Researcher: The target is a bacterial protein with an FkbM methyltransferase domain, and the binder is a 93-residue minibinder.

Target sequence: MKLHNIKLLRQLFLPLFSKINPGNITINHHWTGERLLLHSFKHKGYWFYGKNRERKTMELAAKLIRENDTIVEIGGHIGYLSLYFSSLVKGGKVYVFEPAYNNLPYLKENLKTKENVVVIEKGVGSCNTHLPFYVENLTGQNNSFIINFPGYQKNKENAFYQEKNDVDEILVEVVKLDDFVEQMNIVPNFIKVDVEGFEFEVIKGMLCTLENFHPILMIEVQDNFEPIYQMMKKYGYKMLDENLNIINSHERLWMNTFFLHQDAHYKILNNLNIPS

Starting binder: SEKVLREIKELLKKPEKVIKELEAEGDPENRTLIKYLKKLVIFVAQQTGLIAENKGLSFSYEFSFKDDDPLTPDEDAELQLIKNDLYESVHLN

Here is the predicted structure of the unmutated complex.
């Protein structure tokens, strides 16, 4: 964008931003009614759309999760989904992995009263290690082990932003989910993965879990579409979009995809009217 | 306060006027600028409404435009950087 257009935008909107004074606020969680601490600017995606934010995905998850389930959430962010899952599994447990310092204060505050939730301040990957992790300070929604989000590199070349470092690099402990599952002696029934391009590394670290327990997975797939498709197919999984359409090729993997095991979840698939 | 909410409505008239003028000109080089103006007006109105609700006040705002031209991924990223610059300019010193 040309510099004079950026100056125009600043002239028009700086007075407005000063008047609204964005900051930490508390809203009522759209699904649970519980109080949710968020930043009105950074976490706008959680409140702009109300209950319509991913409504079909949230409703499908509720049909797939049972009251006594064990849920593993990889990428807890500020705890929006963690609260929802906690409310769905009142007789079960939720294990939430979140390594990012810009999310953990919100996540911990939002979950502090939830007796069925355990927060793990670590990443999840293909092996137990420490990796560079990139904390995206614009929204906190694009934190990743991969520094590759759309438009950032292009805008970095823009003179307006060329000296600005909006991404911090930190060293994060990473655990293999299979090792965590064994150590904690748990049986995951439902696994949510939202890790901004690191999904395949997460999957490679849970192959024993897939083989032994056949969890339902909800994965926000953003990269490695073919490897993810082939691996999950190899482990006996059918793939559904939020509209319950069967995904039969890696080109159709996008955003929230539900993975149900063709044998272990046969009754669930039948109840959803999904062909064998 | 209600005074601040009224001041915000008055200030929003300026970018709305710019949107109307740019759309009337029809210059395709302004397409991205028009998108950003619209998204920023919507963002300010939504932020104001949320903050007002959190304080027990009501806020409503009718846009004079249609937001029917979606952002590309590159444009969304650039607009986010612009929003961050606006935020930091009023909160960092």
């Amino acid at each position: 964008m040309k510099l004079h257009n950026i100056k125009l935008l600043r002239q028009l909107f700086l007075p407005l931003f000063s008047k609204i004074n964005p900051g930490n606020i508390t809203i009522n969680h759209h699904w649970t009614g519980e109080r949710l601490l968020l930043h009105s600017f950074k976490h706008k995606g959680y409140w702009f759309y109300g209950k319509n934010r991913e409504r079909k995905t949230m409703e499908l998850a509720a049909k797939l999760i049972r009251e006594n389930d064990t849920i593993v959430e990889i990428g807890g962010h500020i705890g929006y989904l963690s609260l929802y899952f906690s409310s769905l599994v009142k007789g079960g447990k939720v294990y939430v992995f979140e390594p990012a310092y810009n999310n953990l204060p919100y996540l911990k505050e939002n979950l502090k009263t939830k007796e069925n939730v355990v927060v793990i301040e670590k990443g999840v990957g293909s092996c137990n290690t420490h990796l560079p992790f990139y904390v995206e300070n614009l929204t906190g929604q694009n934190n990743s082990f991969i520094i590759n989000f759309p438009g950032y590199q292009k805008n970095k070349e823009n003179a307006f932003y060329q000296e600005k470092n909006d991404v911090d690099e930190i060293l994060v402990e990473v655990v293999k989910l299979d090792d965590f599952v064994e150590q904690m002696n748990i049986v995951p029934n439902f696994i949510k993965v939202d890790v901004e391009g690191f999904e395949f590394e997460v999957i490679k670290g849970m192959l024993c879990t897939l083989e032994n327990f056949h969890p339902i997975l909800m994965i926000e797939v953003q990269d490695n579409f073919e490897p993810i498709y082939q691996m999950m197919k190899k482990y006996g999984y059918k793939m559904l979009d939020e509209n319950l359409n069967i995904i039969n090729s890696h080109e159709r993997l996008w955003m929230n995809t539900f993975f149900l095991h063709q044998d272990a979840h046969y009754k669930i698939l039948n109840n959803l009217n999904i062909p064998s | 306060s209600e005074k601040v909410l009224r001041e915000i409505k008055e200030l929003l008239k300026k970018p709305e006027k710019v949107i109307k003028e740019l759309e009337a000109e029809g210059d395709p080089e302004n397409r991205t600028l028009i998108k950003y103006l619209k998204k920023l007006v919507i963002f300010v109105a939504q932020q104001t409404g949320l903050i007002a609700e959190n304080k027990g006040l009501s806020f409503s705002y009718e846009f004079s435009f249609k937001d029917d031209d979606p952002l590309t991924p590159d444009e969304d990223a650039e607009l986010q950087l612009i929003k961050n610059d606006l935020y930091e300019s009023v909160h960092l010193n």

How does this design sit on the target?

Modeller: Every structure and effect described here comes from a structural model, so it is a likely but unverified prediction. The binder uses three helices. The first lies along the target's L12, P15 and L16, with binder E7 forming a salt bridge to target K19. The second covers a hydrophobic stretch that includes the target's L9, F13, F17, I20 and W47. The third meets the target's R10, F17 and F41 and reaches its loop residues L138 and Y161.

Researcher: Taking that as the baseline, what does L37->I do in the binder's second helix?

Modeller: Computed binding stays about the same. Leucine touches the target's L9 and F13, while isoleucine, which branches closer to the backbone, keeps only F13. Nearby contacts rearrange, and the patch seems to tolerate either shape. The baseline keeps leucine.

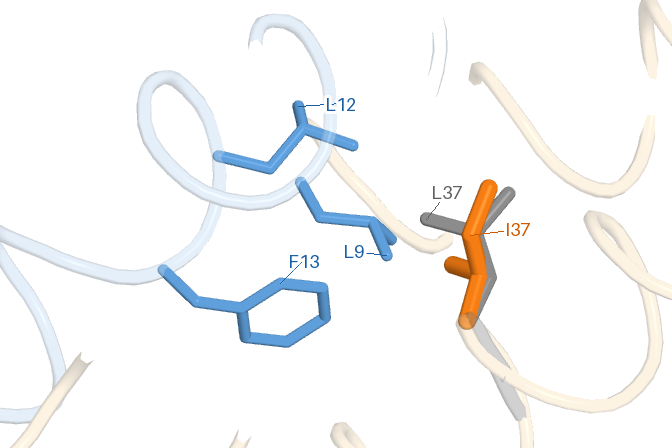
L37->I beside target L9, L12 and F13, with the old side chain gray, the new one orange and the target's residues blue. Dashes in these pictures mark polar contacts in a single prediction; some don't hold up in repeat predictions, and the text doesn't count them.

Researcher: And I51->Y, further along that helix?

Modeller: It is predicted to leave binding much as it is. Isoleucine rests against target I20, whereas the larger tyrosine finds no lasting partner. That suggests the I20 contact from this position contributes little. The change is not kept.

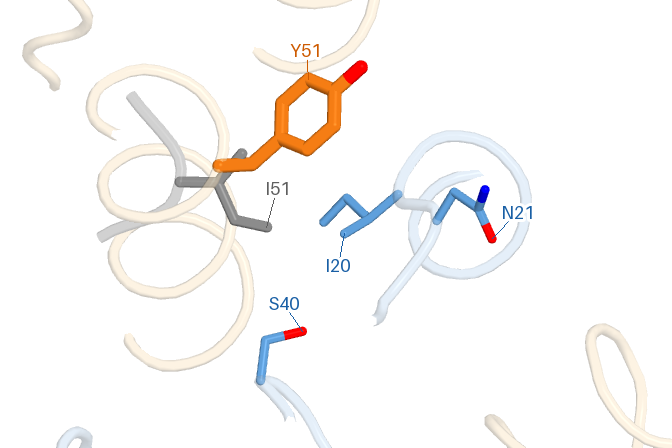
I51->Y with target I20, N21 and S40.

Researcher: What about Y36->H, also in the second helix?

Modeller: There is no real shift in computed binding, so tyrosine stays. It spans the target's M1 and L9, and the smaller, more polar histidine reaches only M1. Other binder residues still cover L9, which may be why the loss is tolerated.

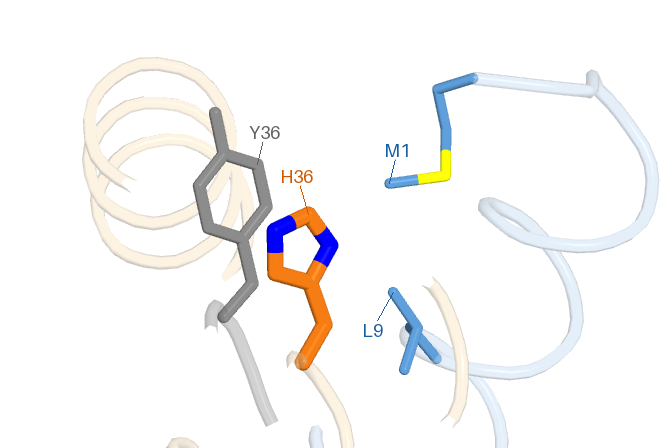
Y36->H with target M1 and L9.

Researcher: How does P73->E fare in the third helix?

Modeller: Predicted binding is essentially unchanged. Neither residue holds a contact with the target. The pose does move: binder E88 gains a salt bridge to target K44, while binder F43 trades the target's F41 and K44 for its W47. With no net benefit, proline remains.

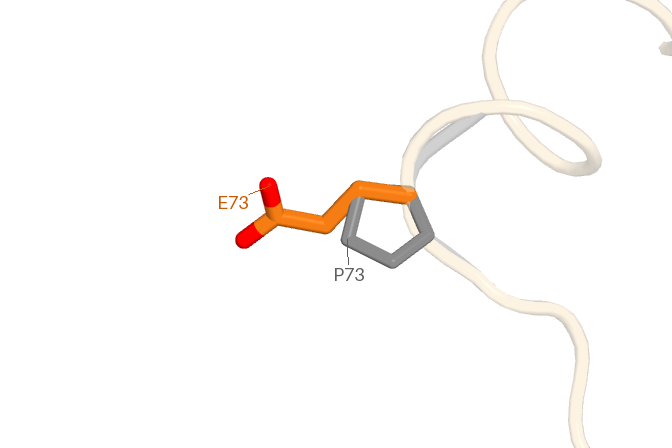
Close-up of P73->E, with no target residue near enough to be drawn.

Researcher: What happens with E88->A, later in that helix?

Modeller: Computed binding holds level. The glutamate sits near target D166, another negative charge, and alanine removes that pairing while only grazing target F41. Either the repulsion is mild, or losses elsewhere offset the relief, such as binder Q47's side-chain hydrogen bond to target S40. The baseline is still the starting design.

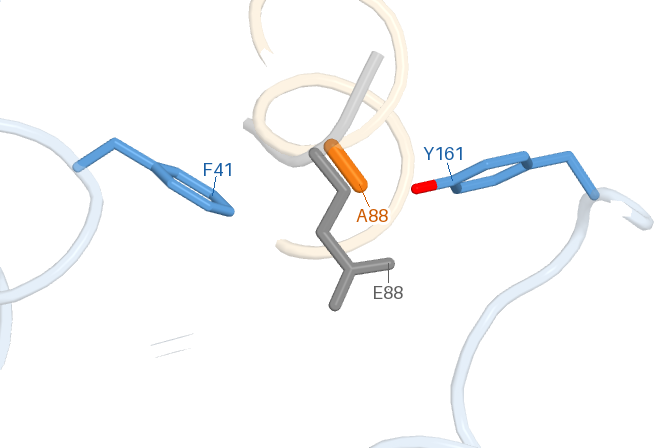
E88->A with target F41 and Y161.

Researcher: And Q80->M, in the same helix?

Modeller: Computed binding goes up by a large margin, and this becomes the baseline. Glutamine lies against the target's L138 and T139, while methionine lies against its K44. A flexible, nonpolar side chain plausibly suits the hydrocarbon stem of that lysine.

The effect also spreads. Binder K83 no longer sits close to the like charge of target K44, binder F43 reaches target W47, and binder H91 gains a hydrogen bond to the backbone of target F17, though binder Y87 loses one to target H39. The benefit may come from this wider resettling as much as from the methionine's own contact.

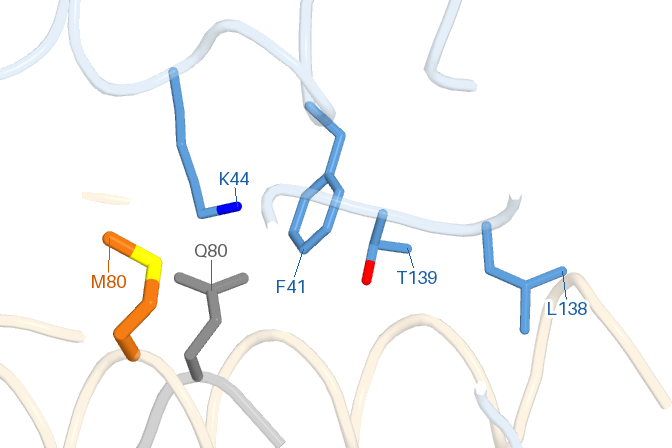
Q80->M with target F41, K44, L138 and T139.

Researcher: With M80 in place, what does Q46->F do in the second helix?

Modeller: It makes little difference to predicted binding and is set aside. Glutamine and phenylalanine both touch the target's W47 and F48. A ring might seem a natural partner for those aromatics, but it reaches nothing new, and the neighbouring binder Q47 loses some packing.

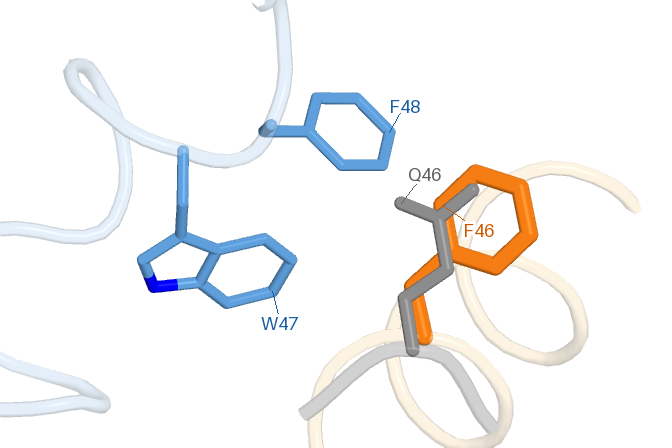
Q46->F with target W47 and F48.

Researcher: And F43->T, a turn earlier?

Modeller: That is predicted to weaken binding, so phenylalanine stays. Its ring nestles among the target's F17, F41, K44, W47 and F48. Threonine is short and partly polar, and only brushes W47 and F48. The likely cost is leaving this largely aromatic site unfilled.

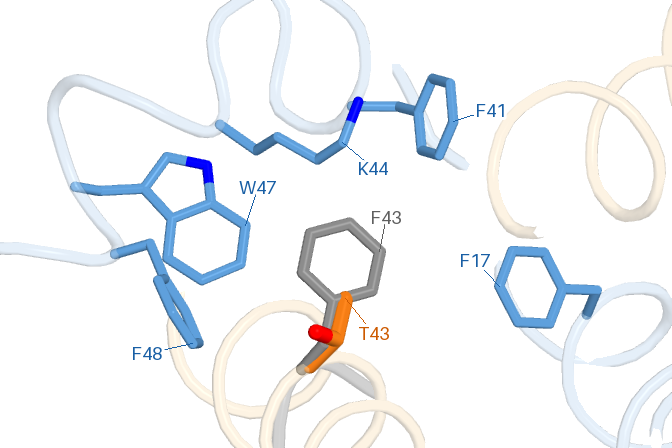
F43->T with target F17, F41, K44, W47 and F48.

Researcher: What does E7->D do in the first helix?

Modeller: Computed binding goes down sharply, and the baseline keeps glutamate. Aspartate still forms the salt bridge to target K19, so the local contacts don't explain the drop. Farther off, binder M80 leaves target K44 and binder V44 leaves target I20, although other contacts appear. Perhaps the shorter side chain holds the bridge only by shifting the binder, or its lower helix propensity matters.

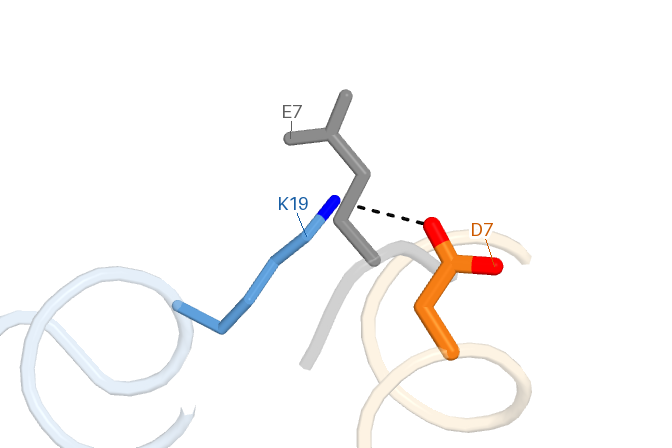
E7->D with target K19.

Researcher: How about Q47->W in the binder's second helix?

Modeller: The change is predicted to strengthen binding, and it joins M80 in the baseline. Glutamine touches the target's I20, S40 and W47, and hydrogen bonds to both the side chain and backbone of S40. Tryptophan gives up the backbone bond but keeps the rest and extends to the target's F17 and F41. It probably suits the site because its broad ring covers hydrophobic surface while its ring NH can still donate a hydrogen bond. Binder M80 also picks up target Y49.

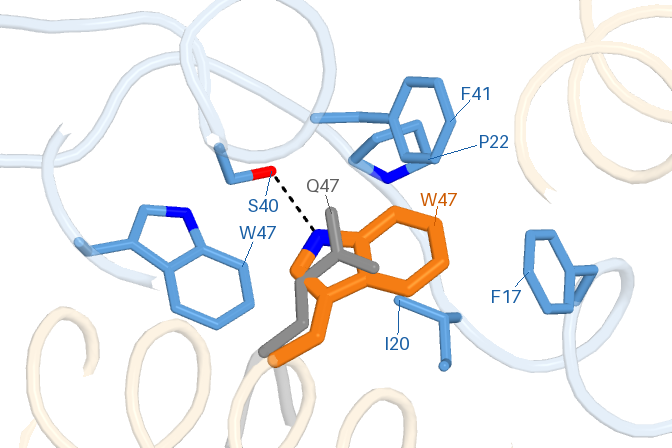
Binder Q47->W with target F17, I20, P22, S40, F41 and W47.

Researcher: On that baseline, what comes of L11->D in the first helix?

Modeller: Computed binding hardly moves. Leucine lies over the target's P15 and L16. Aspartate keeps L16, loses P15 and forms a salt bridge to target K19, so the new charge pair may simply offset the lost hydrophobic contact. Leucine is retained.

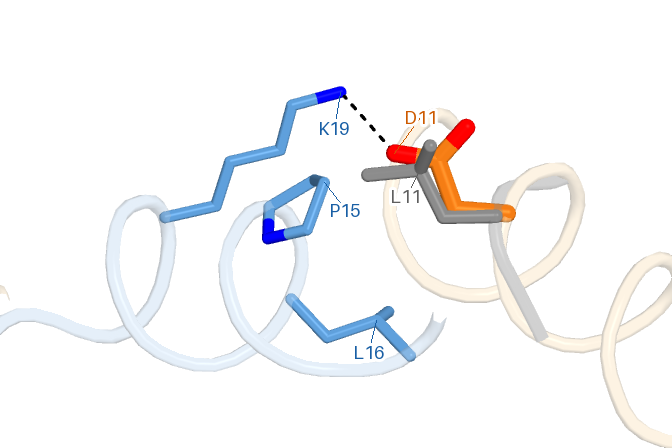
L11->D with target P15, L16 and K19.

Researcher: And E88->Q in the third helix?

Modeller: It is predicted to be about neutral and is not carried forward. In the current baseline, the glutamate lies against the target's L138 and K164. Glutamine keeps both and adds a hydrogen bond to the K164 backbone. Together with the earlier alanine, this suggests the position's charge matters little.

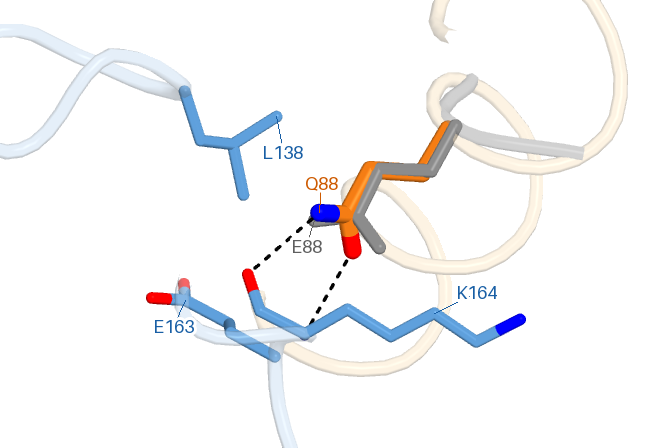
E88->Q with target L138, E163 and K164.

Researcher: What does N54->L do in the second helix?

Modeller: It is predicted to weaken binding greatly, so asparagine stays. In this baseline, asparagine rests on target I25 and hydrogen bonds to the backbone of target T26, in a strand. Leucine is similar in size but its side chain cannot make that bond, and it only skims the target's N24 and I25. Binder I51 also loses touch with target S40. The likely lesson is that this stretch of backbone needs a polar partner.

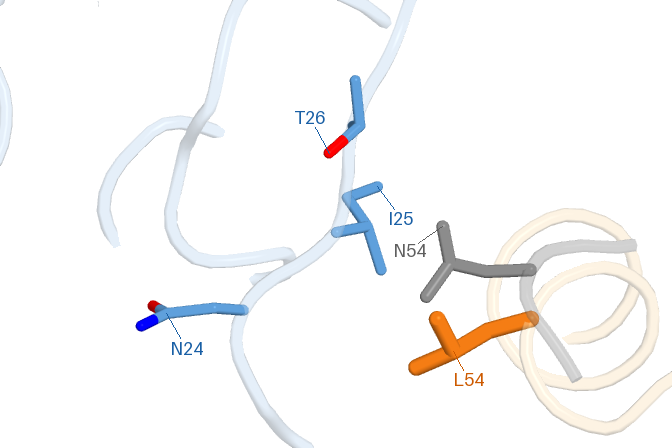
N54->L with target N24, I25 and T26.

Researcher: And L40->I, in the same helix?

Modeller: Computed binding is about where it was. Both isomers contact the target's L9 and F13, so the patch again seems to accept either shape. A salt bridge between binder E29 and target K2 disappears without evident cost. The baseline keeps leucine.

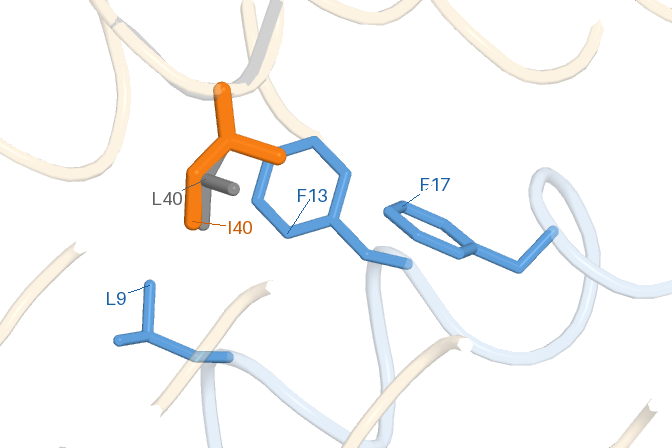
L40->I with target L9, F13 and F17.

Researcher: What about K55->R, also in the second helix?

Modeller: Predicted binding remains similar, and lysine is kept. It only grazes target N21, whereas arginine hydrogen bonds to that residue's backbone. A bond from a long, flexible side chain at the rim may gain little over one to water.

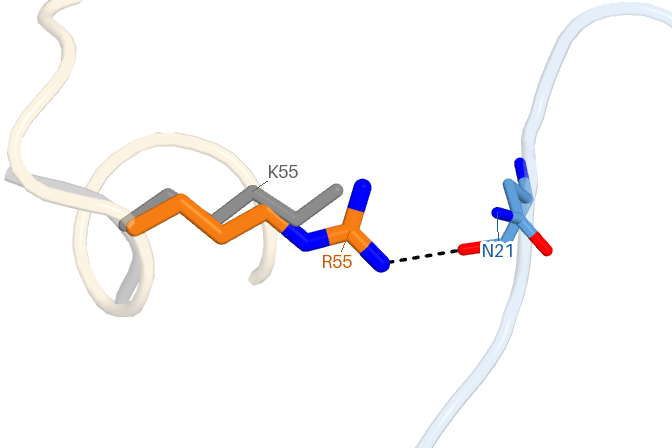
K55->R with target N21.

Researcher: Which design comes out best overall?

Modeller: The one carrying Q80->M and Q47->W. Its computed binding is far above that of the starting design, and its interface is predicted with confidence.

Final binder: SEKVLREIKELLKKPEKVIKELEAEGDPENRTLIKYLKKLVIFVAQWTGLIAENKGLSFSYEFSFKDDDPLTPDEDAELMLIKNDLYESVHLN

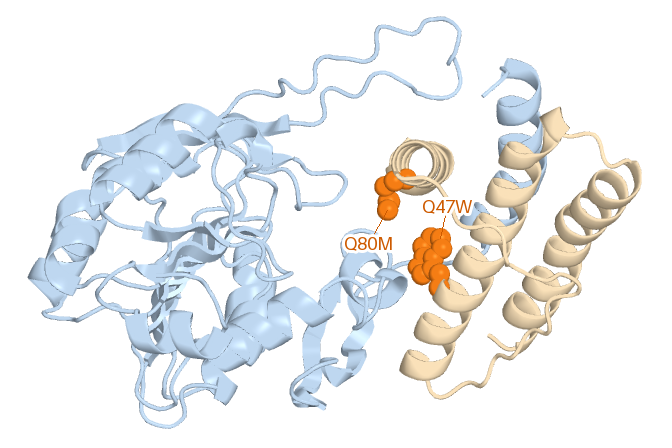
The whole final complex, with the target pale blue, the binder pale orange and the side chains changed by Q80->M and Q47->W as orange spheres.

Researcher: So what does this target want from a binder?

Modeller: The predictions favor large aromatic side chains at binder positions 43 and 47, against the target's F17, F41 and W47, with tryptophan at 47 also bonding to target S40. They favor methionine over glutamine at binder position 80, beside the target's K44 and Y49. They also favor asparagine at binder position 54 for the backbone of target T26, and glutamate at 7 for target K19. Over the target's L9 and F13, leucine or isoleucine serves at binder position 37 or 40.

The changes to avoid are a small polar residue at binder position 43, a nonpolar one at 54, and shortening the acid at 7. Extra polar contacts from binder positions 11, 55 and 88 bring no clear predicted gain, so the models favor filling the aromatic site while preserving the polar anchors on either side.